Engineer: What is the starting design, and how does it sit?

The target is a PRC-barrel domain-containing protein from Gloeobacterales: MLPAIDPLSFPDAAFVGDVLVVDVRGRHLGDVEGVQIKPARGVRAMLGDPLGRRNKPVESGPDRLTLTVAIDFDAYPGDRRLWVQSPAGDSNQLLLTVML

The binder is an 89-residue minibinder: SEKIEAILEVIDVHLDILAQLPTGPPENLTLTPLQSRIDVDELADYAENFDVEWVRSKIARMSPEIRQRFRARLEHYRALLRERLAAEQ

The predicted pose of the binder on its target:
């Protein structure tokens, strides 16, 4: 089954220099193996909390997933699309607007 | 430098747009620390090419609380860039 993310569980804006650790909700998230963000210029998307910014355990399961989005201080402002990847395929795309 | 001055002008445009809309109350915000070494080339390019209507539309969709955070962050960024510009004299 394709992964799916509830858009209301993901923030729609972030700022240059932010590191966001986000717990998204959805369906079929238990076997997610990757995350993409495009355009990738000045931004990175990662599973879990590999930068260690949160002071609590990372959770994942069939309906929950922790993601990290790191935005460089000099990232070009503009819209990004983010999605996750599983063996079944790609999720719906989420809009993230990077503001100055 | 001309690049820093251009970025400061664009920050002021963003702050002017924010001033036209309701913001949340001032609060103790935890801001990500800004790096003292900012590579301004990307931001200067943005300053020369940005779409004011795009910015206005994005700000209009923000909650008052998010606008206050955006304003506080922009004011912090402006202060850093002003300090850097003054050091060039």
């Amino acid at each position: 089954m394709l992964p799916a993310i509830d858009p209301l569980s993901f923030p729609d804006a972030a700022f240059v220099g932010d590191v966001l650790v986000v717990d998204v909700r959805g369906r079929h998230l238990g076997d997610v193996e990757g995350v993409q963000i495009k355009p990738a210029r000045g931004v990175r998307a990662m599973l879990g909390d590999p930068l260690g910014r949160r002071n609590k355990p990372v959770e994942s399961g069939p309906d929950r997933l922790t993601l990290t989005v790191a935005i460089d201080f000099d990232a070009y402002p503009g819209d990004r699309r983010l999605w996750v990847q599983s063996p079944a395929g790609d999720s719906n795309q989420l809009l993230l607007t990077v503001m100055l | 430098s001309e690049k820093i001055e251009a970025i400061l002008e664009v920050i002021d445009v963003h702050l002017d747009i924010l001033a036209q809309l309701p913001t949340g109350p001032p609060e103790n915000l935890t801001l990500t620390p800004l790096q003292s070494r900012i590579d301004v080339d990307e931001l200067a390019d943005y300053a020369e090419n940005f779409d004011v209507e795009w910015v206005r539309s994005k700000i209009a969709r923000m909650s008052p609380e998010i606008r206050q955070r955006f304003r506080a962050r922009l004011e912090h960024y402006r202060a850093l860039l002003r300090e850097r510009l003054a050091a060039e004299q």

Analyst: Every structure and outcome here is a model's prediction, plausible but unconfirmed by measurement. The binder's helix 3 lies against the target's Y76, P77 and L100, and helix 4 meets strand residues D79 and T97. Helix 5 covers the target's F15, V16, M99 and L100.

Engineer: The first round is I66W+F70L, in helix 5. Both original residues touch the target's F15, and F70 also meets M99. Is binding tightened or loosened?

Analyst: Greatly loosened, the model predicts. The new residues keep the same partners, so contacts don't explain it, and neither mutation can be blamed alone.

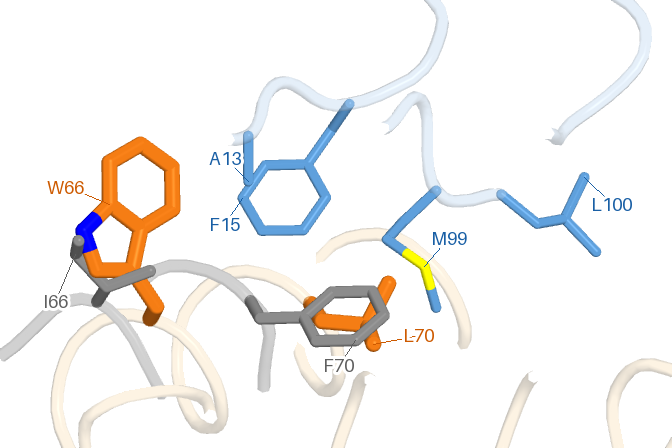
I66W+F70L near the target's F15 and M99, with old side chains gray, new ones orange and target residues blue. Each close-up shows one of several predicted models, with close polar atoms joined by dashes; a bond that most other predictions lack is treated as absent in the text.

Engineer: In Q35N+I66N, helix 2's Q35 has no lasting contact, while I66 rests on the target's F15. How does predicted affinity change?

Analyst: It rises, and this becomes the incumbent. N35 stays uninvolved, but N66 hydrogen-bonds to the target's D12 and packs against A13 and F15. The binder's S63 backbone also bonds to D12, and its R73 to the target's L100 backbone. An amide plausibly suits this partly polar loop, though N66 isn't tested alone.

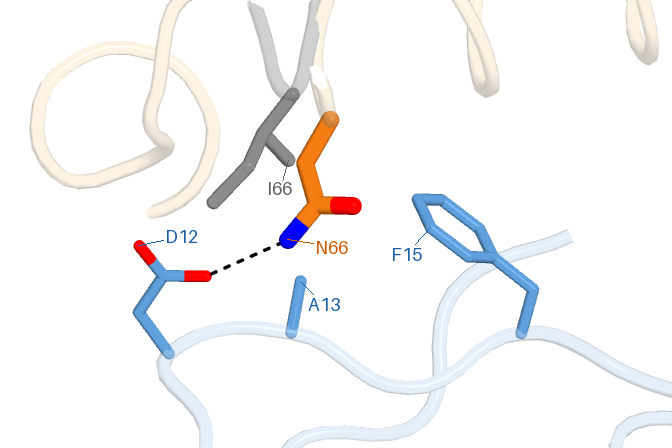
I66N beside the target's D12, A13 and F15.

Engineer: R73V replaces that helix 5 arginine, which lies on the target's F15 and bonds to the V16 and L100 backbones. Would the complex be more or less stable?

Analyst: Far less stable in the prediction, with no reliable placement of the binder. Valine presumably lacks the reach and the hydrogen-bond donors to bridge those loops.

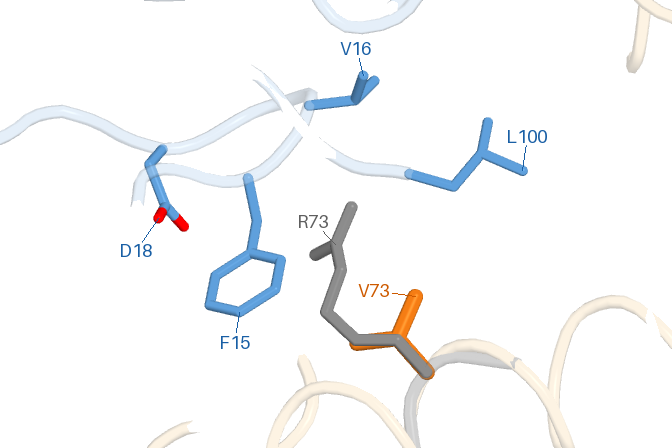
R73V laid onto the earlier pose, with the target's F15, V16, D18 and L100.

Engineer: E42V, in helix 3, removes a salt bridge to the target's R41. Does binding tighten or loosen?

Analyst: It is predicted to tighten, so V42 joins the incumbent. Valine only grazes the target's D74 and Y76. Shedding a negative charge near D74 may outweigh the lost bridge.

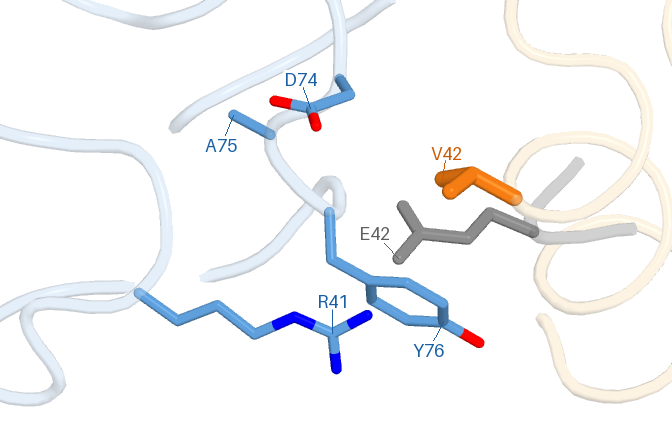
E42V among the target's R41, D74, A75 and Y76.

Engineer: Also in helix 3, D45 packs against and hydrogen-bonds to the target's Y76. What does D45E do to predicted affinity?

Analyst: It holds steady, and D45 stays. Glutamate keeps the packing but trades the hydrogen bond for a salt bridge to the target's R41, apparently an even exchange.

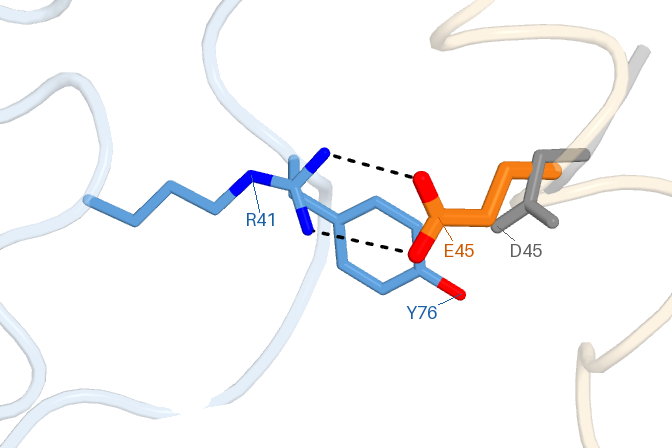
D45E with the target's R41 and Y76.

Engineer: F70 now contacts the target's F15, M99 and L100. With F70I, is the complex more or less stable?

Analyst: Much less stable, as modelled. Isoleucine reaches only F15, and the binder's S63 and R73 each lose a hydrogen bond. A short, branched side chain probably cannot span this hydrophobic patch.

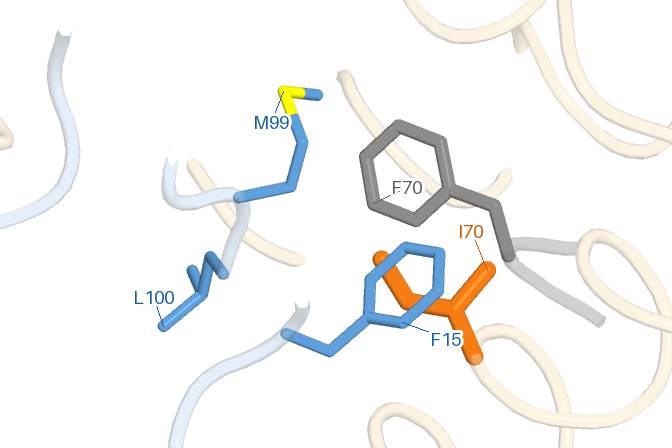
F70I facing the target's F15, M99 and L100.

Engineer: R69D changes a helix 5 residue that touches the target's F15 and pairs with D18. Is binding tighter or looser?

Analyst: Looser, by prediction. Aspartate finds no lasting partner, and both hydrogen bonds to the target's D12 disappear, although the binder's R73 picks up D18. An acid is probably unwelcome near these aspartates.

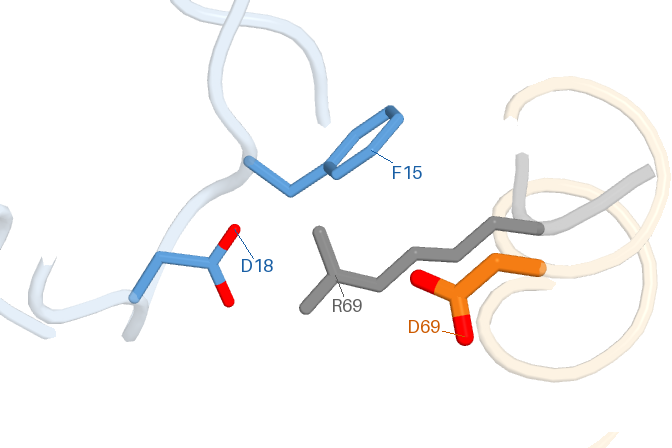
R69D near the target's F15 and D18.

Engineer: L43, in helix 3, leans on the target's L100. How does L43Y affect predicted affinity?

Analyst: It hardly moves, so L43 remains. Tyrosine keeps L100, adds the target's V16 and P77, and bonds to the F73 and A75 backbones. Why those additions bring no gain is unclear.

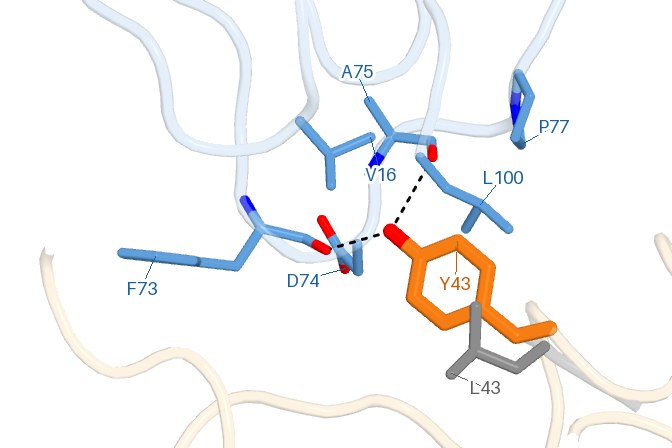
L43Y amid the target's V16, F73, A75, P77 and L100.

Engineer: Helix 4's K58 forms a salt bridge with the target's D79 and lies across T97 and M99. Would K58F make the complex more or less stable?

Analyst: Far less stable in the model, which finds no convincing arrangement. A rigid, neutral ring likely leaves D79 without its countercharge.

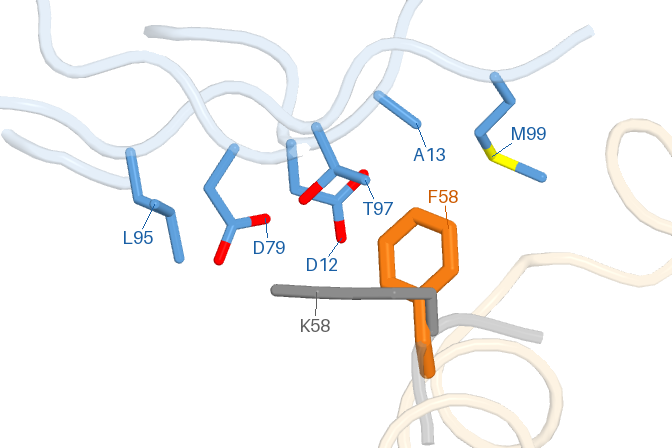
K58F by the target's D79, T97 and M99.

Engineer: K58R+Y77F changes that same lysine, plus a helix 5 tyrosine touching the target's L100. Is binding tightened or loosened?

Analyst: Seemingly neither in the prediction, and the incumbent stands. Arginine preserves the salt bridge and packing, consistent with a need for a long, positive side chain. The binder's F77 and F70 both lose contact with the target's L100.

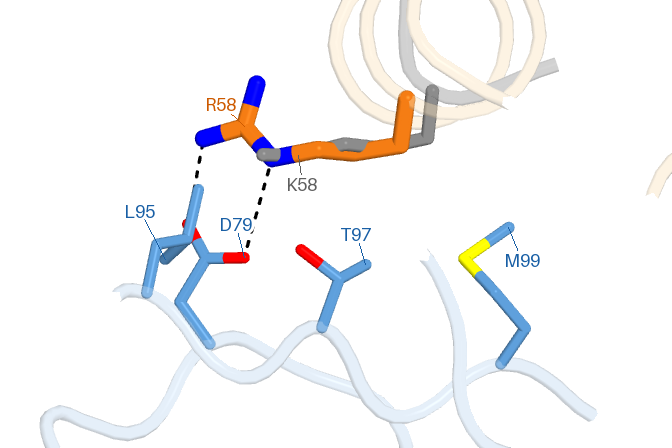
K58R with the target's D79, L95, T97 and M99.

Engineer: In R37N+L74F, the loop residue R37 contacts the target's F73, and helix 5's L74 contacts L100. What happens to predicted affinity?

Analyst: It falls steeply, leaving no trustworthy pose. Asparagine may be too short, or phenylalanine too bulky, but the pairing hides which matters.

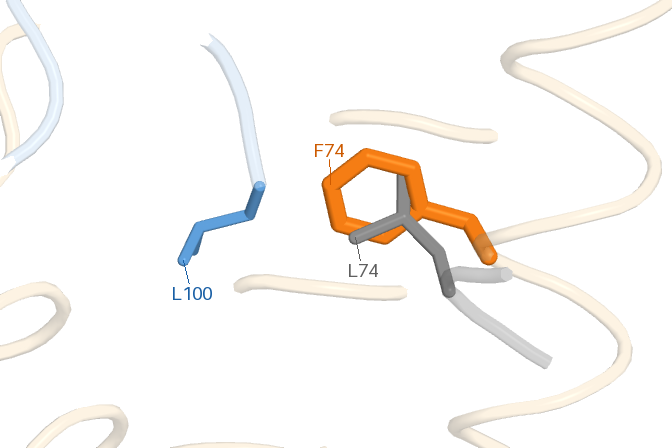
L74F beside the target's L100.

Engineer: Y46A+N49L alters helix 3, where Y46 covers the target's Y76, P77 and L100, and N49 just brushes Y76. Is the complex more or less stable?

Analyst: It is computed to be much less stable, with no dependable docking. Removing the ring plausibly leaves a gap, though N49L may contribute.

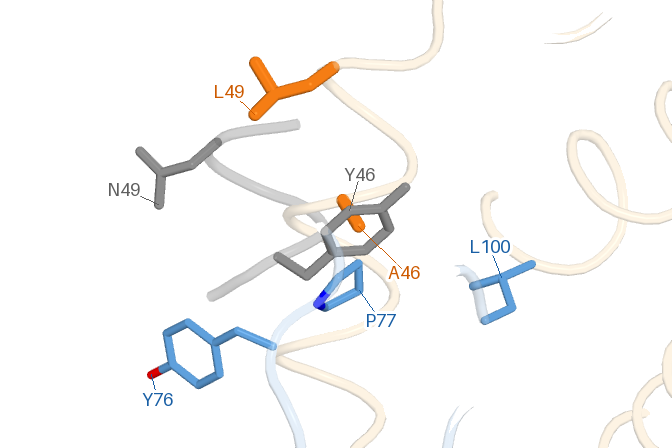
Y46A+N49L near the target's Y76, P77 and L100.

Engineer: For T30N+T32S, the loop residue T30 has no regular partner, and helix 2's T32 skims the target's G17 and D18. Does binding tighten or loosen?

Analyst: The model suggests it tightens, and both mutations enter the incumbent. Neither new residue holds a contact. The binder's P33 and N66 gain packing on the target's F73 and F15 respectively, while its R69 loses the bridge to D18. The benefit may be indirect, through how helix 2 settles.

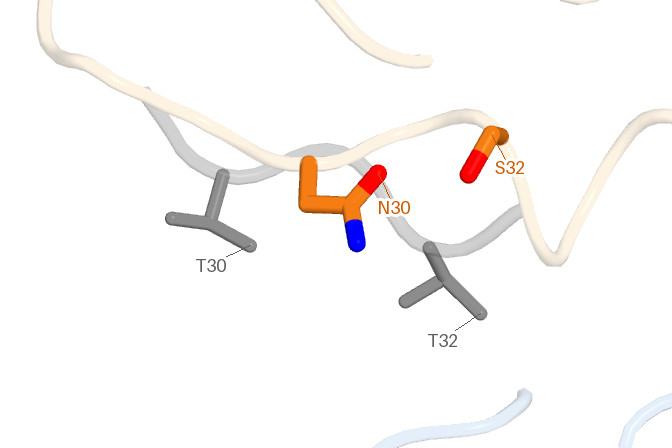
T30N+T32S, with the old binder laid onto the new pose and no target residue close enough to draw.

Engineer: Y46M changes only the tyrosine over the target's Y76, P77 and L100. How does predicted affinity respond?

Analyst: It falls. Methionine retains Y76 and P77 but misses L100, suggesting that a broad ring covers this surface better.

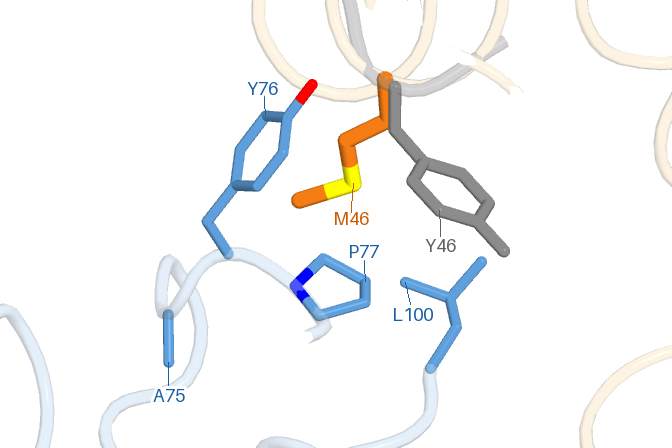
Y46M with the target's A75, Y76, P77 and L100.

Engineer: L34, in helix 2, sits against the target's F73. Would L34M leave the complex more or less stable?

Analyst: About equally stable, by prediction, so leucine stays. Methionine makes only glancing contact with F73, which suggests that close packing here matters little.

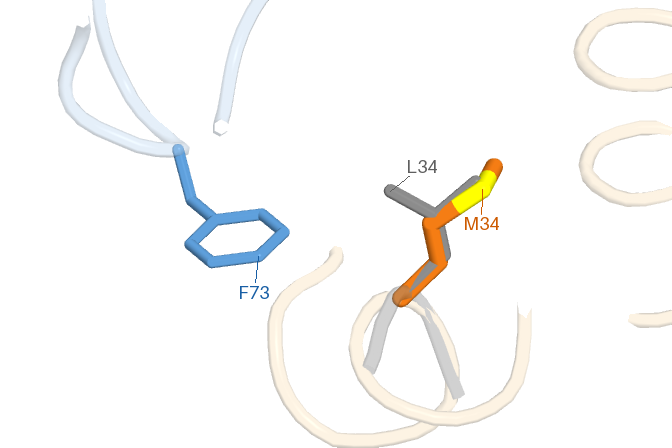
L34M next to the target's F73.

Engineer: L34I+F70M changes that leucine and the phenylalanine on the target's F15, M99 and L100. Is binding tightened or loosened?

Analyst: Neither, as modelled, and the incumbent is unchanged. I34 scarcely meets the target's F73, while M70 keeps F15 and M99 but loses L100. Methionine's unbranched length may fit where isoleucine, and perhaps leucine, do not.

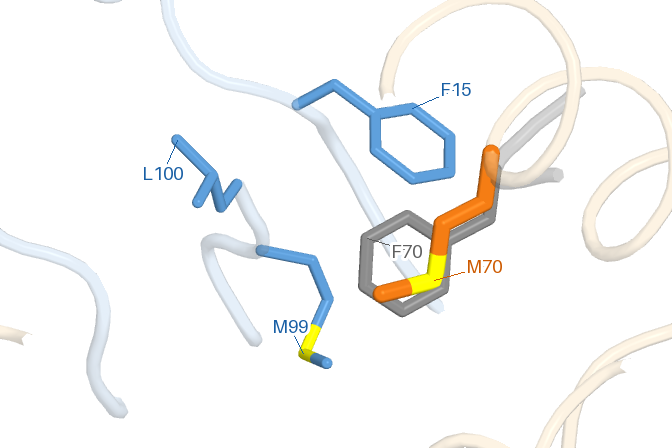
F70M against the target's F15, M99 and L100.

Engineer: Which design is best overall?

Analyst: The one carrying T30N+T32S+Q35N+E42V+I66N. It is predicted to bind far better than the start, with a confidently modelled interface.

Its sequence is: SEKIEAILEVIDVHLDILAQLPTGPPENLNLSPLNSRIDVDVLADYAENFDVEWVRSKIARMSPENRQRFRARLEHYRALLRERLAAEQ

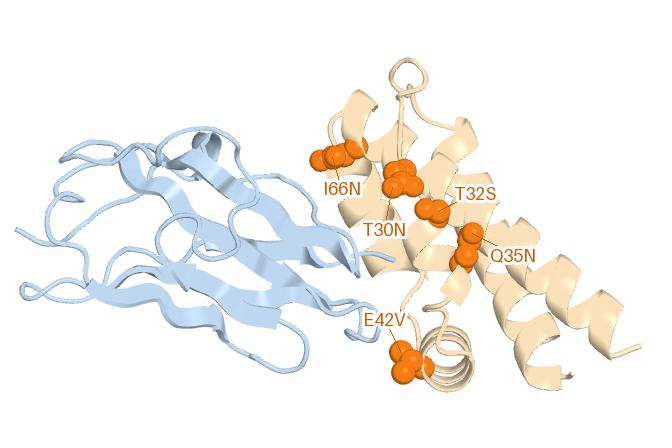
The final complex, with the target pale blue, the binder pale orange and side chains that differ from the start as orange spheres.

Engineer: What does this target want from a binder?

Analyst: The predictions favor broad hydrophobic cover, with the binder's Y46 over the target's Y76, P77 and L100, and phenylalanine, or possibly methionine, at binder position 70 over F15 and M99. The binder's W54 also packs across the target's G78, D79, T97 and M99, though it is never varied.

Around that, they favor binder residues with matching polar groups: lysine or arginine at 58 for the target's D79, arginine at 73 for the V16 and L100 backbones, and probably asparagine at 66 for D12. Valine is preferred to glutamate at 42, while 34, 43 and 45 tolerate the substitutions tried.

They argue against an acid at binder position 69, a neutral ring at 58, short branched residues at 70 or 73, and losing the ring at 46. Extra contacts alone do not ensure better predicted binding.